# Fitting a minibinder to a DUF4265 protein

We start with a minibinder of 68 residues, set against a DUF4265 domain-containing protein from Flavobacteriaceae. Every structure and outcome here is a computed prediction, untested by experiment.

The target: MNDELNNFEKILFRYYSDVLEEEVVETMWAEIIDKENGIYKLDSIPFYGPQIATDDLFLAEYDELEERLVYKETIEYSGNSIIQVVILKDGFDKEIIRERLNLINCLSEGLNKKYFSVEITKNIDYSIVKALINEYVDLDIADFAEPYLSEKHKTDLLK

The starting design: QSYFDALAERAQARGINVTKEQLREHPGAVMLLLRRPPELGLDEEDFDRPDSARGRHADYDDPYDRYR

Backbone model:
């Protein structure tokens, strides 16, 4: 698809980390939905724990001091969820888990050899995804966190 | 276990009041802590972004950023 990158901008996300007790930042790609009104759709899978998921619609504004577009607020939730996976076992290839997740339609993005974040789209039964990841947790190969679960995916866990 | 103990001690030396249990439950925070300046003695991992899962952003940009 030619010109796909012309439809995307990098957005600075600044948020408070309760765990670190400080402001932290993450930059991510977003699709331009309405540039004049500052409406964007998230296209990167967050790594560090901002309260936003892929395909959420949000407002961003150019900040003259930061010299970049800065996230302001979420205006529509996609229903997607974000999971964070860390590899605990030295030498284990995280791509093994990422490939299995991909087979059940869960895309992921890798940060380093030991860490990746996972997109769970709203139509996927999260209980199946969590069971897959727990195979590795039970073997002490990996651990995971659920920094941002949609209401639908929380409901999946009650079945 | 001693890995998260060492991380917690390094964070507390910087005035960041975390327990090893909080770090274990928040791997995103661990990744941010590992990005802190080297004077804390933390080793920087290899970074492999930007492989975009959606196939649109083949780029070297580090999404963990200098805005700390």
């Amino acid at each position: 698809m030619n010109d796909e990158l012309n439809n995307f901008e990098k957005i600075l996300f600044r948020y408070y980390s309760d765990v670190l007790e400080e402001e932290v930042v993450e930059t991510m790609w977003a699709e331009i939905i309405d540039k004049e009104n500052g409406i964007y759709k998230l296209d990167s899978i967050p790594f560090y724990g901002p309260q936003i998921a892929t395909d959420d619609l949000f407002l961003a504004e150019y900040d003259e001091l930061e010299e970049r577009l800065v996230y302001k607020e979420t205006i529509e939730y996609s229903g997607n969820s974000i999971i964070q996976v860390v590899i605990l076992k030295d030498g284990f290839d995280k791509e093994i888990i990422r490939e299995r997740l991909n087979l059940i339609n869960c895309l992921s993005e890798g940060l380093n050899k030991k860490y990746f974040s996972v997109e769970i789209t709203k139509n996927i039964d999260y209980s199946i995804v969590k069971a897959l990841i727990n195979e590795y947790v039970d073997l002490d190969i990996a651990d995971f966190a659920e920094p941002y679960l949609s209401e639908k995916h929380k409901t999946d866990l009650l079945k | 276990q001693s890995y998260f103990d060492a991380l917690a001690e390094r964070a507390q030396a910087r005035g960041i009041n975390v327990t090893k249990e909080q770090l274990r439950e928040h791997p995103g925070a661990v990744m941010l802590l590992l990005r802190r300046p080297p004077e804390l003695g933390l080793d920087e991992e290899d970074f492999d972004r930007p492989d975009s899962a959606r196939g649109r952003h083949a780029d070297y940009d580090d999404p963990y950023d200098r805005y700390r």

The binder's third helix lies on a largely hydrophobic surface. Its P27 rests on target V86, Y115 and A145, its M31 on target Y48, L111 and Y115, and its L32 on target L20, V24 and Y48. A long loop supplies charge: binder D48 and D51 pair with target K94 and R98, while binder R54 and R56 share target D43. Each design edits the best one so far, which we call the current lead.

## The third helix and the long loop

We begin with H26E+P27V: a worse binder, by prediction. In the current lead, H26 leans on target V19 and P27 sits by target V86 and Y115. The edited binder cannot be placed reliably, so we have no new contacts to compare, and either edit could be responsible.

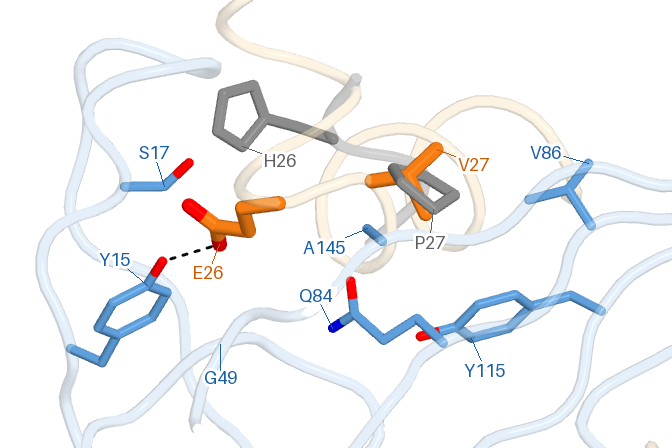
P27V and H26E near target V86, Y115 and A145, with old side chains gray, new ones orange and target residues blue. Throughout, dashed lines are the polar contacts of just the one model drawn; a bond that most other predictions lack is treated as absent in the text.

Swapping in S52H+R54N+Y67F is expected to leave a weaker binder. S52 only grazes target E109 and Y67 rests on target L12 and V25, but R54 forms salt bridges with target D43, D55 and E119. The new pose is uncertain, though losing that positive charge is a plausible cost.

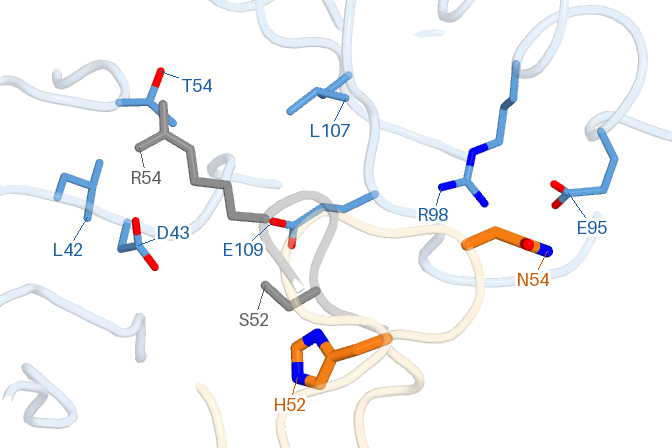
R54N and S52H near target D43, T54 and E109.

Note that P27V+A53M weakens predicted affinity. The proline goes again, and A53, which lies against target L107, grows much longer. Without a dependable model of the complex, we cannot separate the effects.

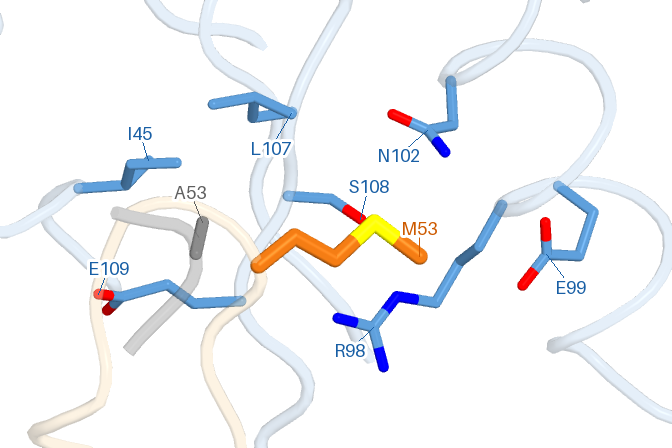
A53M near target L107, S108 and E109.

If we make H26R alone, binding is probably compromised. The histidine touches target V19, and where the arginine goes is unresolved. Target D18 offers an opposite charge nearby, so the surroundings give no obvious explanation.

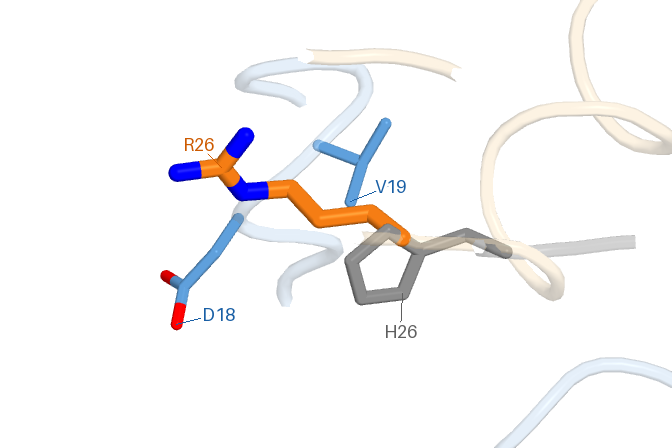
H26R beside target D18 and V19.

Applied to the current lead, R36Y+R56K+D61A disfavors predicted binding. R36 has no stable partner, R56 pairs with target D43, and D61 with target K10. Lysine keeps its position's charge while alanine does not, which may matter, but no trustworthy pose emerges to tell us.

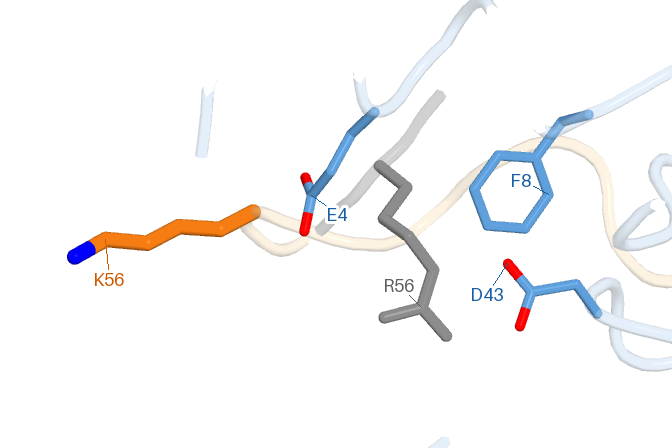
R56K near target E4, F8 and D43.

## The early helices and the hydrophobic surface

Next, V18M: a worse binder in the model. Binder V18 makes no lasting contact with the target, and the variant has no settled placement. A longer side chain might disturb the binder's own packing, but that is conjecture.

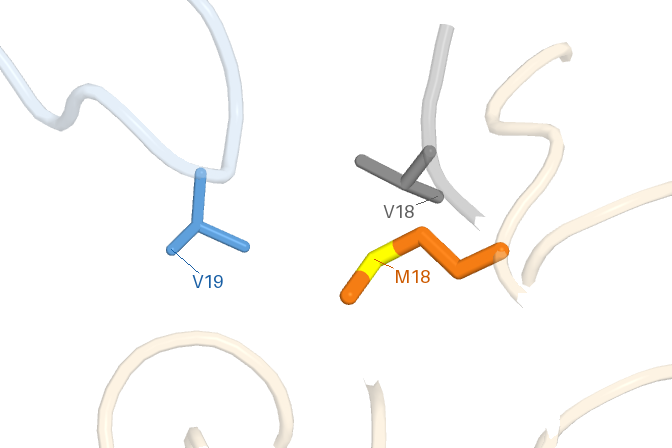
V18M near target V19.

Swapping in Y3F+D51E gives a binder predicted to be stronger, and it becomes the current lead. Position 3 has no steady partner before or after. E51 keeps the salt bridge to target R98 and adds a hydrogen bond to the backbone of target G110, perhaps through glutamate's longer reach. Meanwhile, binder D48 comes near the like charge of target E95. Neither edit is tested alone.

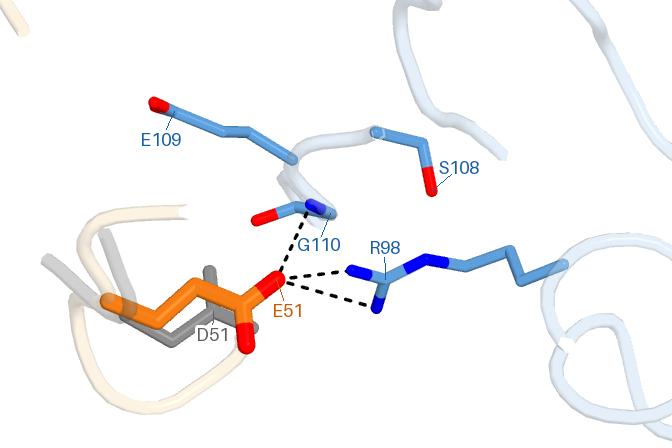
D51E with target R98, E109 and G110.

As for R14L+Q22E+M31F, it weakens computed affinity severely. R14 has no regular contact and Q22 just brushes target V19, whereas M31 nestles among target Y48, L111 and Y115. A rigid ring may fit there less well than flexible methionine, although the new arrangement is too uncertain to show it.

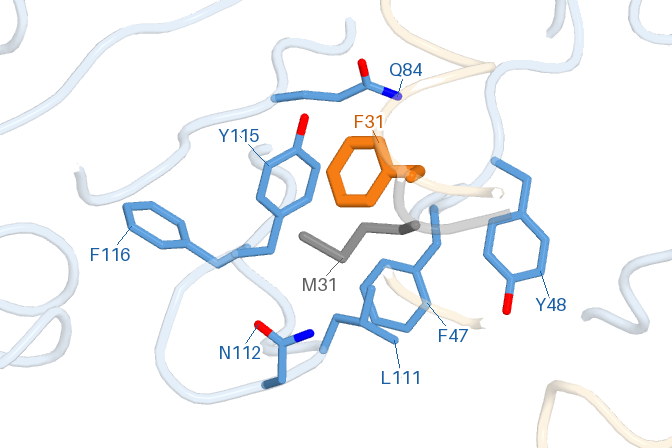
M31F among target Y48, L111 and Y115.

With I16L+R35A, binding is expected to suffer. I16 rests on target L20, while R35 lies against target Y48 and hydrogen-bonds to the backbone of target V25. Alanine's side chain cannot make that bond, but we lack a reliable pose, and the reshaped position 16 could also be at fault.

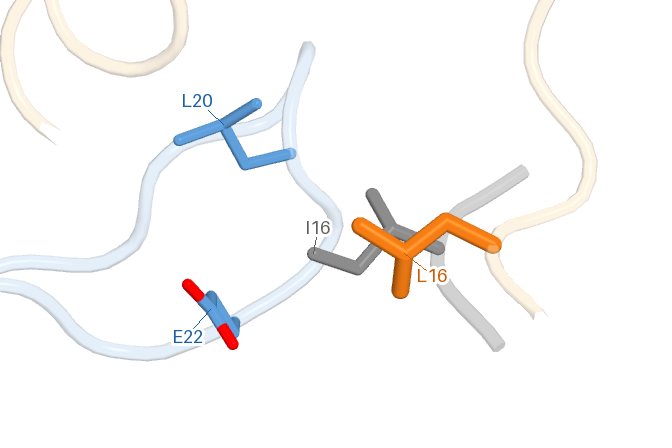
I16L near target L20 and E22.

On the current lead, M31F+A53R is modelled to disfavor binding. A53 lies against target E109 and hydrogen-bonds to it through the backbone, so arginine may be too bulky despite its suitable charge. This design cannot be placed with confidence either, and M31F is again a suspect.

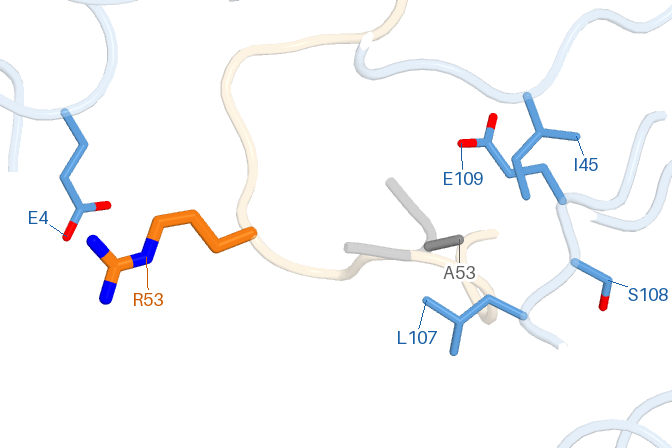
A53R near target L107, S108 and E109.

## Around the target's D18 to L20 loop

Now H26R+D59A: a better predicted binder, and both edits carry forward. R26 trades histidine's contact with target V19 for a salt bridge to target D18, and A59 gives up a glancing touch on target L5. Binder F3, L23 and R24 also settle onto target K114, V86 and D143. Recall that H26R alone loses on the starting design. Its value seems to depend on D59A or the earlier Y3F+D51E, unless D59A itself supplies the gain.

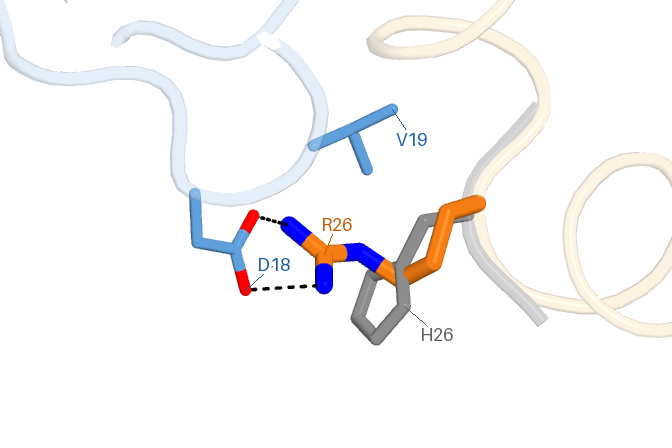
H26R with target D18 and V19.

Swapping in E25R+P27V+E51R leaves a far weaker binder, as modelled. In the current lead, E25 only skims target A145, and E51 now only skims target E109. No clear pose results, but we have replaced the well-seated proline and put a positive charge at a position that earlier pairs with target R98. Either could hurt.

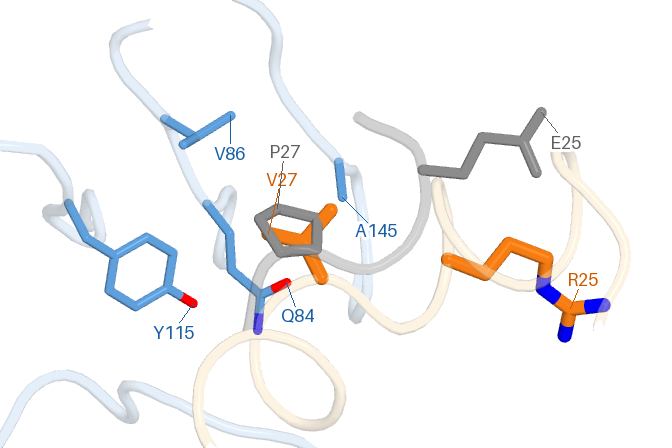
P27V and E25R near target V86, Y115 and A145.

Consider M31Q+L33A, which sharply lowers predicted affinity. M31 sits on target Y48, L111 and Y115, and L33 on target L20. The variant's placement is unreliable, but a polar amide would plausibly be a poor match for methionine's greasy site.

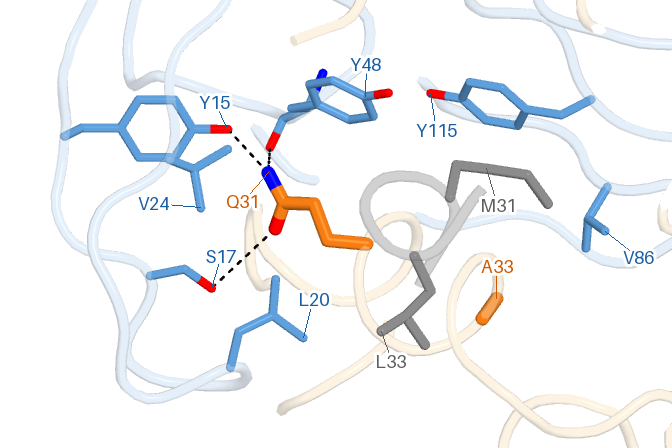
M31Q and L33A near target L20, Y48 and Y115.

If we make L23I+L33A+P37Y, predicted binding improves, and this design takes over as the current lead. I23 touches target V86 more lightly than leucine does. A33 still reaches target L20, and Y37 joins it there, where proline has no steady contact. Binder F4 gains target V86 and K114, while binder I16 leaves target L20 and binder R35 loses its bond to target V25. So L33A is tolerable in this company, which points suspicion at M31Q in the previous design.

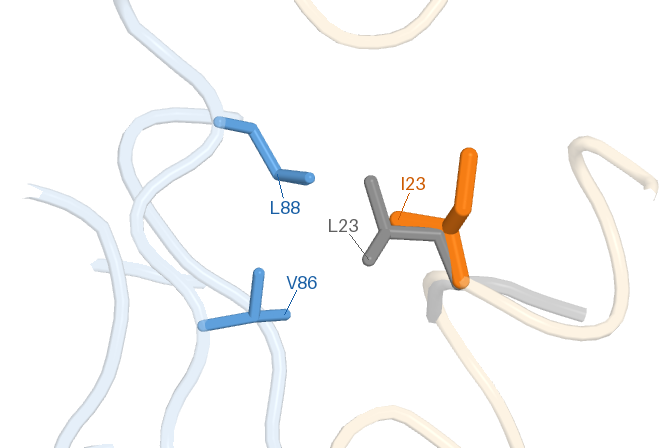
L23I beside target V86 and L88.

Applied to the current lead, R35I favors computed binding, and we keep it. By now R35 has no stable contact, and isoleucine merely brushes target Y48. Elsewhere, binder Y60 gains contact with target M28. The credit belongs to this single edit, but the contacts hardly explain it. Shedding an unpaired charge beside a hydrophobic surface may help.

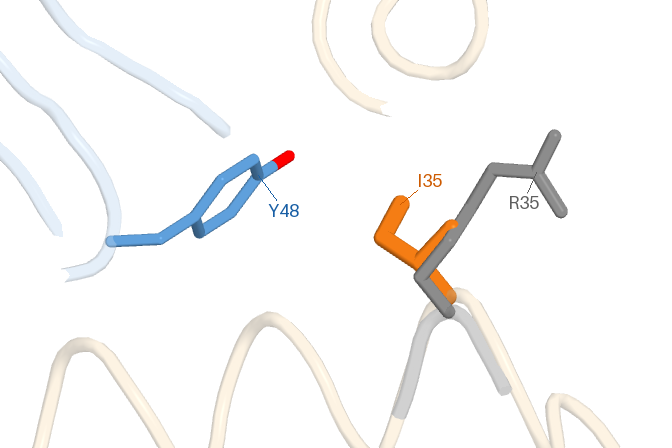
R35I beside target Y48.

## Around the target's V86 and D143

Take R24E+R56P: a far worse binder, by prediction. R24 forms salt bridges with target D140 and D143, whereas E24 sets a negative charge against D143. P56 lies on target E4 and F8 but loses arginine's salt bridge to target D43. The binder's E51 and A53 also lose hydrogen bonds to target G110 and E109. Both edits take positive charge away from acidic sites, which likely explains the loss.

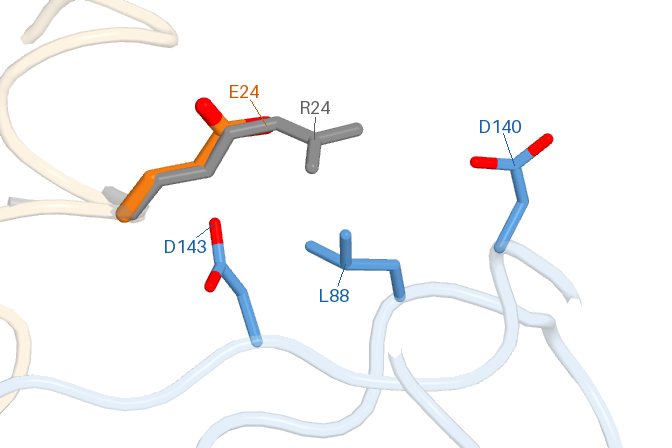
R24E near target L88, D140 and D143.

Swapping in F4W+R24Y+P27L is predicted to leave a much weaker binder. W4 keeps target V86 and hydrogen-bonds to target D143, but gives up target L88 and K114. Y24 still touches target D143, without the salt bridges. L27 retains proline's partners and adds target Q84, so extra contact is no guarantee of a better design. The lost charge or proline's lost rigidity may outweigh it.

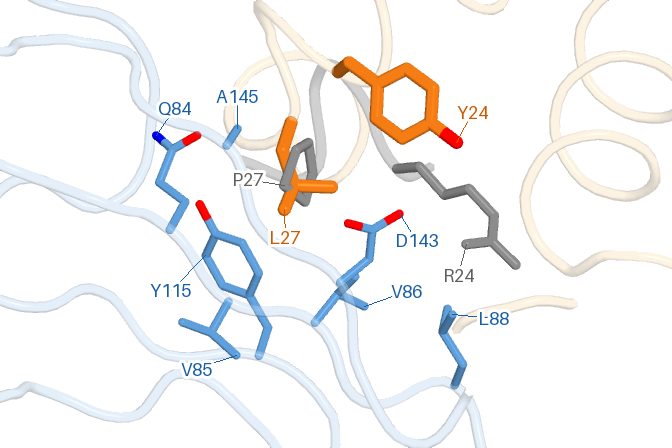
P27L and R24Y near target V86, Y115, D143 and A145.

## The whole interface

The best design carries Y3F+L23I+H26R+L33A+R35I+P37Y+D51E+D59A. It is predicted to bind far better than the start, and its interface is modelled with confidence.

Its sequence: QSFFDALAERAQARGINVTKEQIRERPGAVMLALIRYPELGLDEEDFDRPESARGRHAAYDDPYDRYR

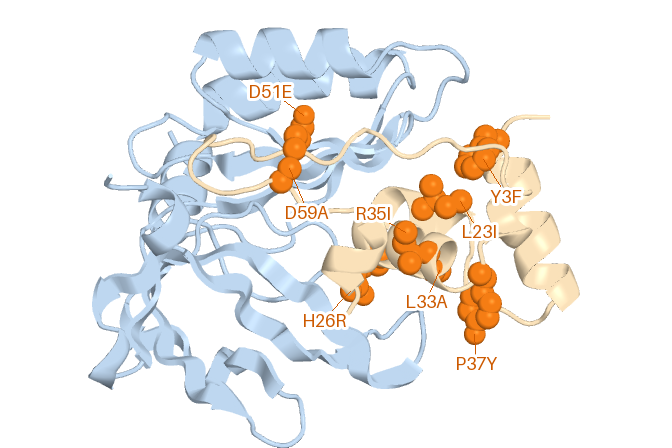
The final complex, with the target pale blue, the binder pale orange and side chains that differ from the start as orange spheres.

What does this target want? The predictions favor a hydrophobic centre: binder F4 and P27 over target V86, binder M31 against target L111 and Y115, and binder L32, A33 and Y37 around target L20. In this setting, they also prefer isoleucine to an unpaired arginine at binder position 35.

Around that centre, they favor complementary charge. Binder R24 meets target D140 and D143, binder R54 and R56 meet the acidic patch around target D43, and binder R26 meets target D18, though that arginine succeeds only alongside other edits. Where the target is basic, at K94 and R98, the binder answers with acidic D48 and E51.

The predictions argue against replacing binder P27, putting a ring or a polar group at binder position 31, or removing the positive charges at binder positions 24, 54 and 56. Each of those warnings comes from combined edits, so the cost of any single change remains an inference.